Designing a minibinder against the ribosomal silencing factor RsfS

This site on RsfS from Lachnospiraceae mixes aromatic and aliphatic side chains with acidic ones. The chemical problem was to cover the nonpolar surface while leaving the nearby carboxylates either water or a polar partner.

Target sequence: MEEARLMIETAYKALTDKKASEVTVIDIHDVSTIADYFIITNGENSPHVHALVENVQEQMYKAGFACKSVEGFRSANWVLLDYGDIVVNVFSKEDRRFYDLERIWRDGKVISDLSEL

Starting binder, 72 residues: SEEEEREEENRKILPLLVFLSKLRYRRLRRRGVKLPPEALAVRVVREIAARLEGAPPEVIEAAKAEMIRIVQ

Predicted structure:
Amino acid sequence: MEEARLMIETAYKALTDKKASEVTVIDIHDVSTIADYFIITNGENSPHVHALVENVQEQMYKAGFACKSVEGFRSANWVLLDYGDIVVNVFSKEDRRFYDLERIWRDGKVISDLSEL
Amino acid sequence: SEEEEREEENRKILPLLVFLSKLRYRRLRRRGVKLPPEALAVRVVREIAARLEGAPPEVIEAAKAEMIRIVQ
């Protein structure tokens, strides 16, 4: 079993269990050295963003995956969770549209179904 | 006004550039890149700025300064 696949599945489920909006997974391995995968989503408001972040952290910890760093948590506008090979990005709705990471990495491969991993 | 919109945009571009630069810097260090920290920090900011297209020069210089401070 691939460790990256398990990390992505764990984070994805943690987000969807808390009703994250439009969870997108992008394979950027071939177009960037930042990470292998970006996971991108938004909450509807600040408490929702915090709940999403907290559940990702909890489920990843329980699955044995160490978080290497967290950026932006207190603002809830853009929270970045660095797990090394994958990076989870939880935005406010407005900031997701503004920063538009999907456009910046449009040359990556959007993963439509986690079975593609 | 256009100046206010540009200043607001610059305020948002700076964190984007710094956040992504931190990720790249940390990943390159973990992979054993041997450049001096300040040289690597500057290189990383330039690489991320190129991907973002259109980052204003003043924002790029601010990001370089911030990254240098962080990696000291």

The binder met the target through two helices. Each trial made one change to the working design, meaning the best design up to that point. All structures and outcomes were predicted by a model, and experiments might show something different.

The first trial was Arg51Met, in the binder's second helix: no real change in predicted binding. Arginine had hydrogen-bonded to the backbone of target Val31 and Ile104, formed a salt bridge with Asp107 and lain against Ile104 and Trp105. Methionine touched only target Ile34 and Trp105, so its nonpolar contact may have offset the lost polar bonds. Arg51 stayed.

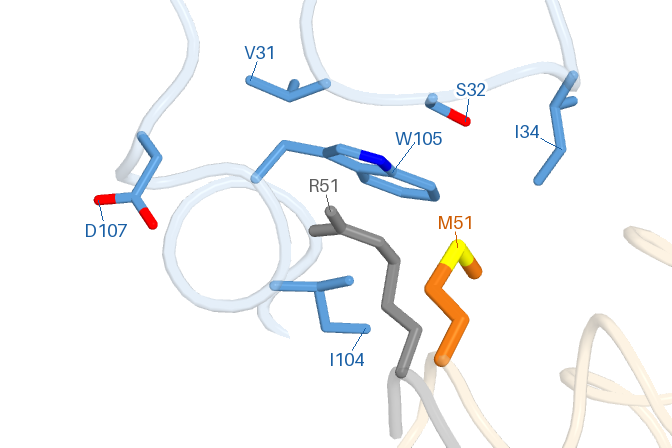
Arg51Met, with the old side chain in gray, the new one in orange and target residues, including Val31, Ile104, Trp105 and Asp107, in blue. These views use one predicted model apiece and draw its polar contacts as dashes; some don't hold up in repeat predictions, and the text doesn't count them.

Next to the working design, the Leu16Glu variant was predicted to bind about equally well. In the first helix, glutamate kept leucine's contacts with target Trp78 and Tyr99 and added a salt bridge to Arg103. That pairing perhaps just repaid the cost of partly burying a charge. The change was not kept.

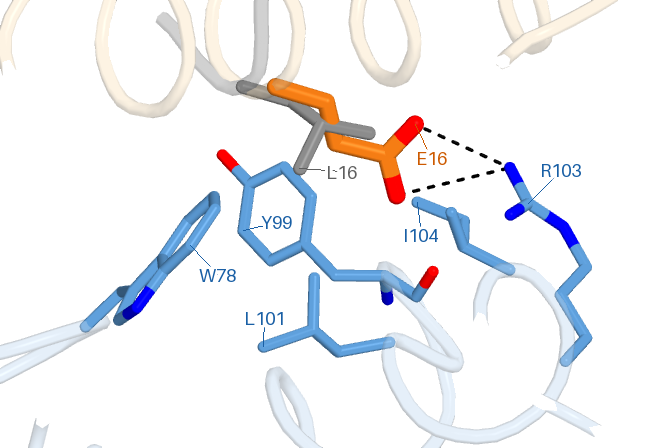
Leu16Glu beside target Trp78, Tyr99 and Arg103.

With Leu20Ile, one turn further along, computed binding came out about equal to the working design's. Both isomers touched target Ile34 and Trp105. Isoleucine also reached Trp78, and binder Arg24 gained contact with target Ile34, but neither addition brought an evident benefit. Leucine remained.

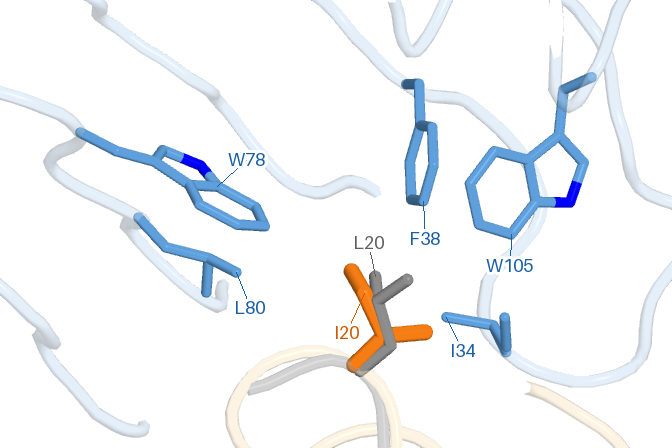
Leu20Ile among target Ile34, Trp78 and Trp105.

Leu20Lys gave a far worse predicted binder and was discarded. The variant could not be placed on the target with confidence, leaving no new contacts to read. Leucine's neighbors, target Ile34 and Trp105, probably offered an ammonium group too little in exchange for its water.

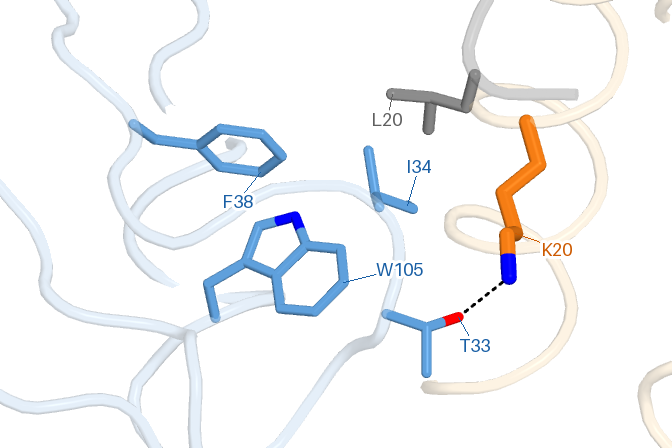
Leu20Lys with target Ile34, Phe38 and Trp105.

Compared with the working design, the first-helix variant Arg24Leu was predicted to bind better. Arginine had touched and hydrogen-bonded to target Thr33, whereas leucine lay against both Thr33 and Ile34. Binder Glu47 now hydrogen-bonded to that threonine, and binder Leu20 reached target Trp78. Fuller nonpolar cover of this target loop, with the threonine still partnered, plausibly explained the gain. Leu24 was carried forward.

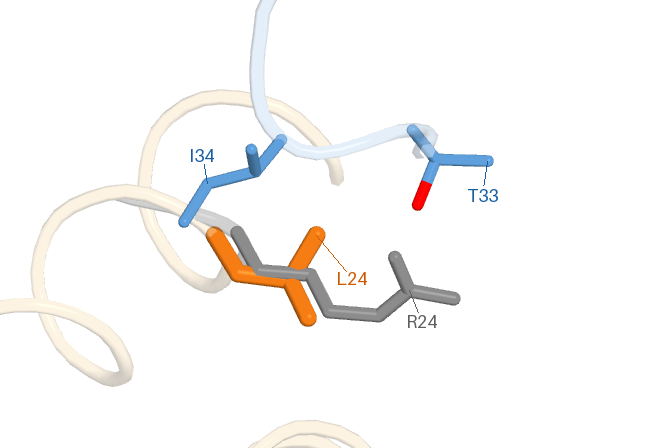
Arg24Leu next to target Thr33 and Ile34.

With Leu23Met, modelled binding came out far weaker than for the new working design. This first-helix leucine had nestled among target Ile34, Phe38, Leu80, Asp82 and Val87, and the variant had no reliable bound structure. Methionine is also nonpolar, so its longer, unbranched shape may have been the difficulty. Leu23 stayed.

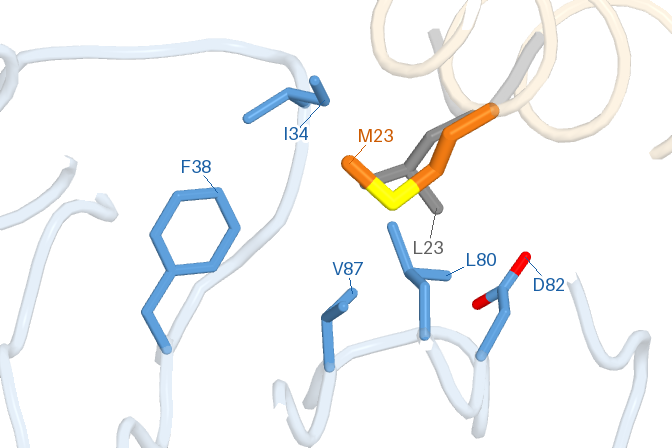
Leu23Met among target Ile34, Phe38, Leu80 and Val87.

Leu23Phe produced a far worse binder in the prediction and was dropped. Again, no trustworthy placement emerged. The ring was probably too bulky for leucine's space, which, together with the methionine result, suggested that fit mattered here beyond hydrophobicity alone.

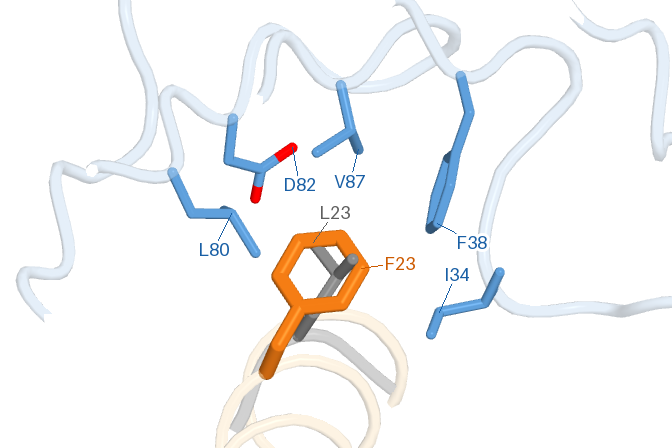
Leu23Phe with target Ile34, Leu80, Asp82 and Val87.

Set against the working design, the Phe19Trp variant was predicted to bind far better. From the first helix, phenylalanine had contacted target Gly72 and Trp78, and the larger indole covered Glu71 as well. Binder Lys12 gained a salt bridge to target Asp95. Meanwhile, binder Arg26 and Arg30 lost theirs to target Glu71 and Asp82, and binder Arg27 lost a hydrogen bond to the backbone of target Gly84. The broader ring and the lysine pairing apparently outweighed those losses. Trp19 was adopted.

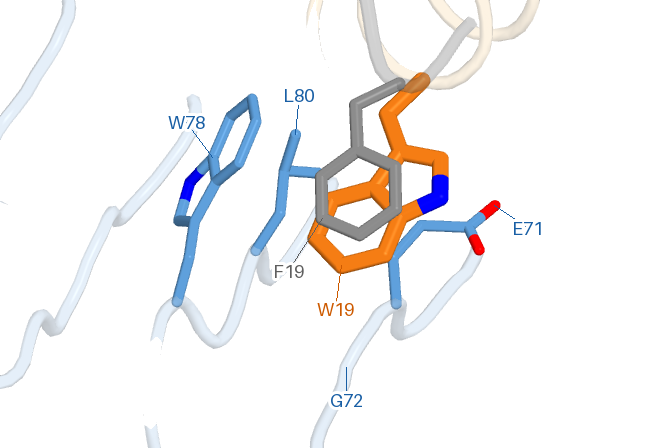
Phe19Trp beside target Glu71, Gly72 and Trp78.

With Lys12Ala, predicted binding was far weaker than for the working design. Besides pairing with target Asp95, this first-helix lysine had rested against Phe98 and Tyr99 and made a backbone hydrogen bond with the latter. Alanine kept only the Phe98 contact. Binder Arg26 and Arg30 regained their salt bridges without making up the loss, suggesting that lysine's charge and reach counted for more. Lys12 was retained.

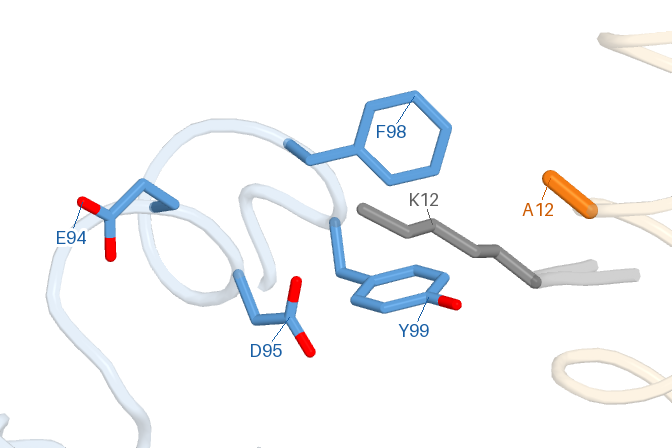
Lys12Ala near target Asp95, Phe98 and Tyr99.

Leu52Ile, in the second helix, gave a better predicted binder and entered the working design. Both side chains touched only target Ile104, so the contacts did not explain the improvement.

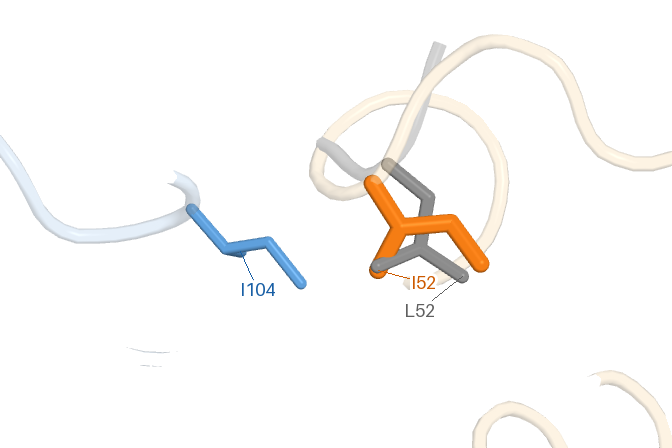
Leu52Ile alongside target Ile104.

Relative to the working design, the Glu53Pro variant was computed to bind about as well. Neither residue at this binder loop position held a lasting contact with the target. Target Ile104 lost contact with binder Ile52 and gained it with Leu16, seemingly an even trade. Glu53 stayed.

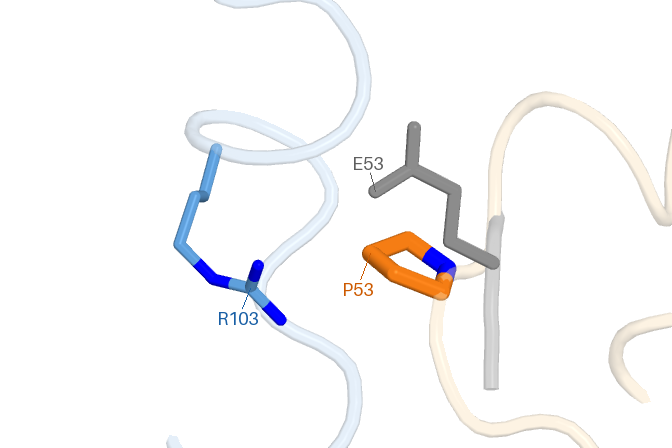
Glu53Pro shown with target Arg103.

With Arg51His, modelled binding fell far below the working design's. Histidine touched target Val31 and Trp105 but lacked arginine's backbone hydrogen bonds and its bridge to Asp107. Among other shifts, binder Lys12 lost its polar bonds to target Asp95 and Tyr99. Because methionine had been tolerated earlier, arginine's missing bonds were unlikely to be the whole cause, and a short, stiff ring may have fitted poorly where a flexible chain could settle. The change was rejected.

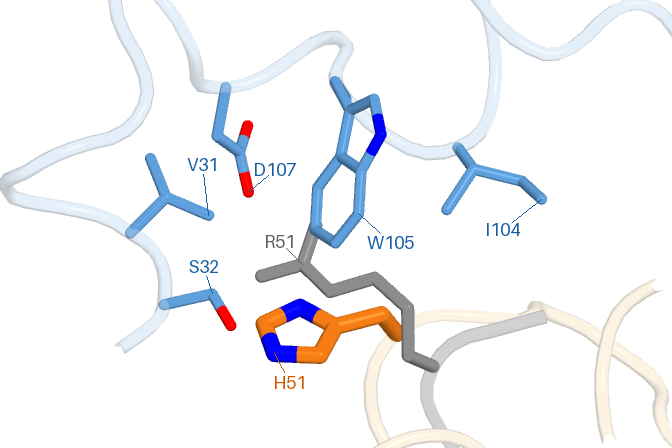
Arg51His among target Val31, Ile104, Trp105 and Asp107.

Arg30Tyr left predicted binding essentially unchanged. Late in the first helix, arginine had lain against the like-charged target Lys68, while tyrosine found no consistent partner. Binder Arg26 and Arg27 picked up contacts with target Lys68 and Ile34, respectively. The position seemed to contribute little, and Arg30 remained.

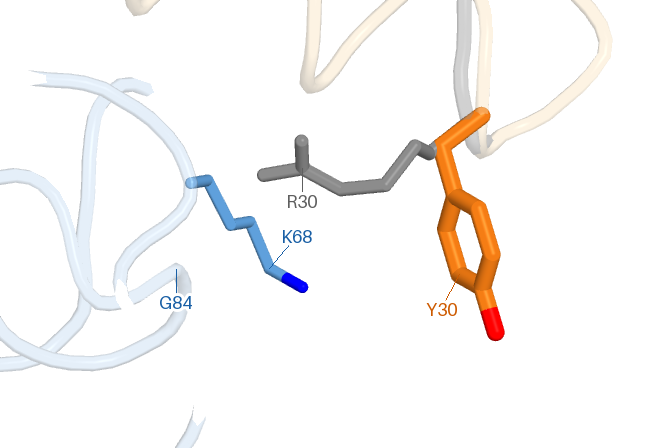
Arg30Tyr with target Lys68 and Gly84.

Next to the working design, the Leu20Asp variant was predicted to bind far worse and was set aside. Leucine had contacted target Ile34, Trp78 and Trp105, but with aspartate the bound arrangement was uncertain. Charges of both signs had now failed where isoleucine was accepted, pointing to a need for a nonpolar side chain.

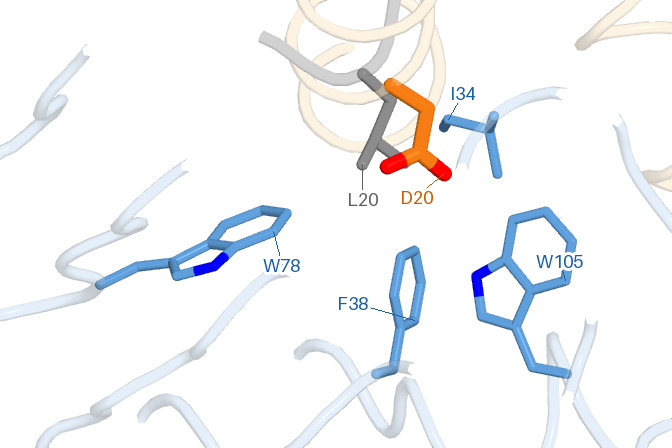
Leu20Asp with target Ile34, Phe38, Trp78 and Trp105.

With Pro15Arg, computed binding came out stronger than for the working design. Proline had only grazed target Trp78 and Tyr99, whereas arginine lay against the former and hydrogen-bonded to the latter. Binder Lys12 lost its backbone bond with that tyrosine, binder Leu16 reached target Ile104, and binder Arg27 switched a hydrogen bond from the backbone of target Thr33 to that of Gly84. Arginine's suitability for aromatic neighbors may have helped, as may removing a proline from the first helix. Arg15 was kept.

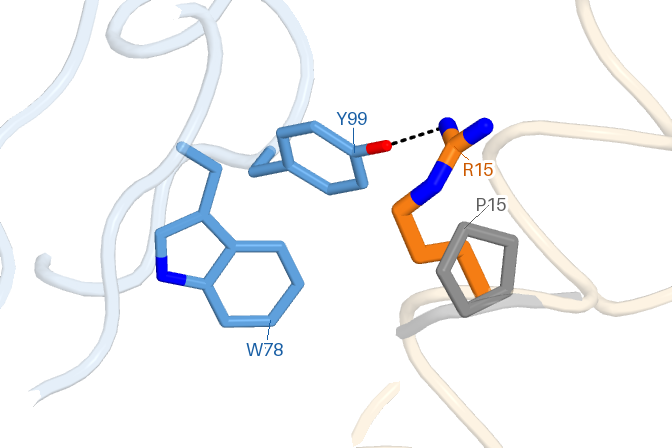
Pro15Arg beside target Trp78 and Tyr99.

Glu9Val made no appreciable difference to predicted binding. Early in the first helix, either residue touched target Phe98, suggesting that this contact was indifferent to charge. Glu9 stayed.

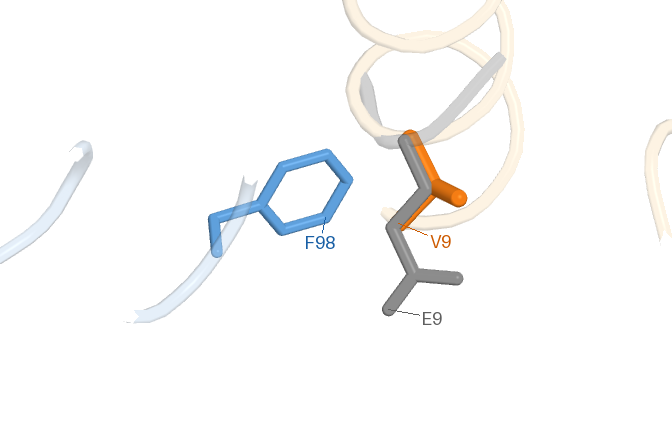
Glu9Val next to target Phe98.

Compared with the working design, the Leu16Ala variant was expected to bind about equally well. Alanine still met target Trp78 and Tyr99 but no longer reached Ile104. As glutamate had also been tolerated, leucine's bulk and nonpolar character appeared dispensable here. The change was not adopted.

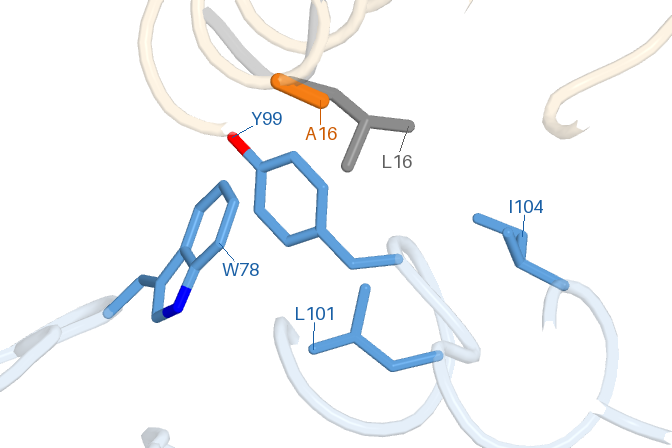
Leu16Ala among target Trp78, Tyr99 and Ile104.

The best design overall was Pro15Arg/Phe19Trp/Arg24Leu/Leu52Ile. It was predicted to bind far better than the start, with a confidently modelled interface.

Final sequence: SEEEEREEENRKILRLLVWLSKLLYRRLRRRGVKLPPEALAVRVVREIAARIEGAPPEVIEAAKAEMIRIVQ

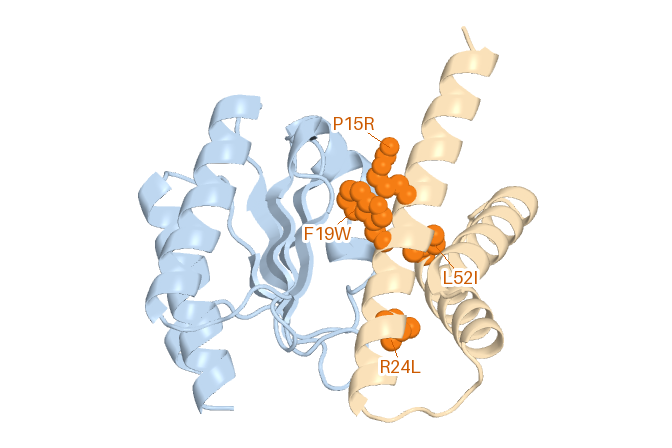
The final complex, with the target in pale blue, the binder in pale orange and the Pro15Arg/Phe19Trp/Arg24Leu/Leu52Ile side chains as orange spheres.

The predictions favored a nonpolar center on the binder's first helix: tryptophan at 19 against target Trp78, leucine or isoleucine at 20, and leucines at 23 and 24 around target Ile34. Beside it, they favored lysine at 12 for target Asp95 and arginine at 15 for target Trp78 and Tyr99. Binder Lys22, Arg26 and Arg27 also paired with target carboxylates, although no trial tested them directly. On the second helix, the preference was for a long, flexible arginine or methionine at 51 and for isoleucine at 52.

Binder positions 9, 16, 30 and 53 tolerated the replacements tried. What the predictions disfavored was charge at 20, methionine or phenylalanine at 23, shortening Lys12 to alanine, and histidine at 51.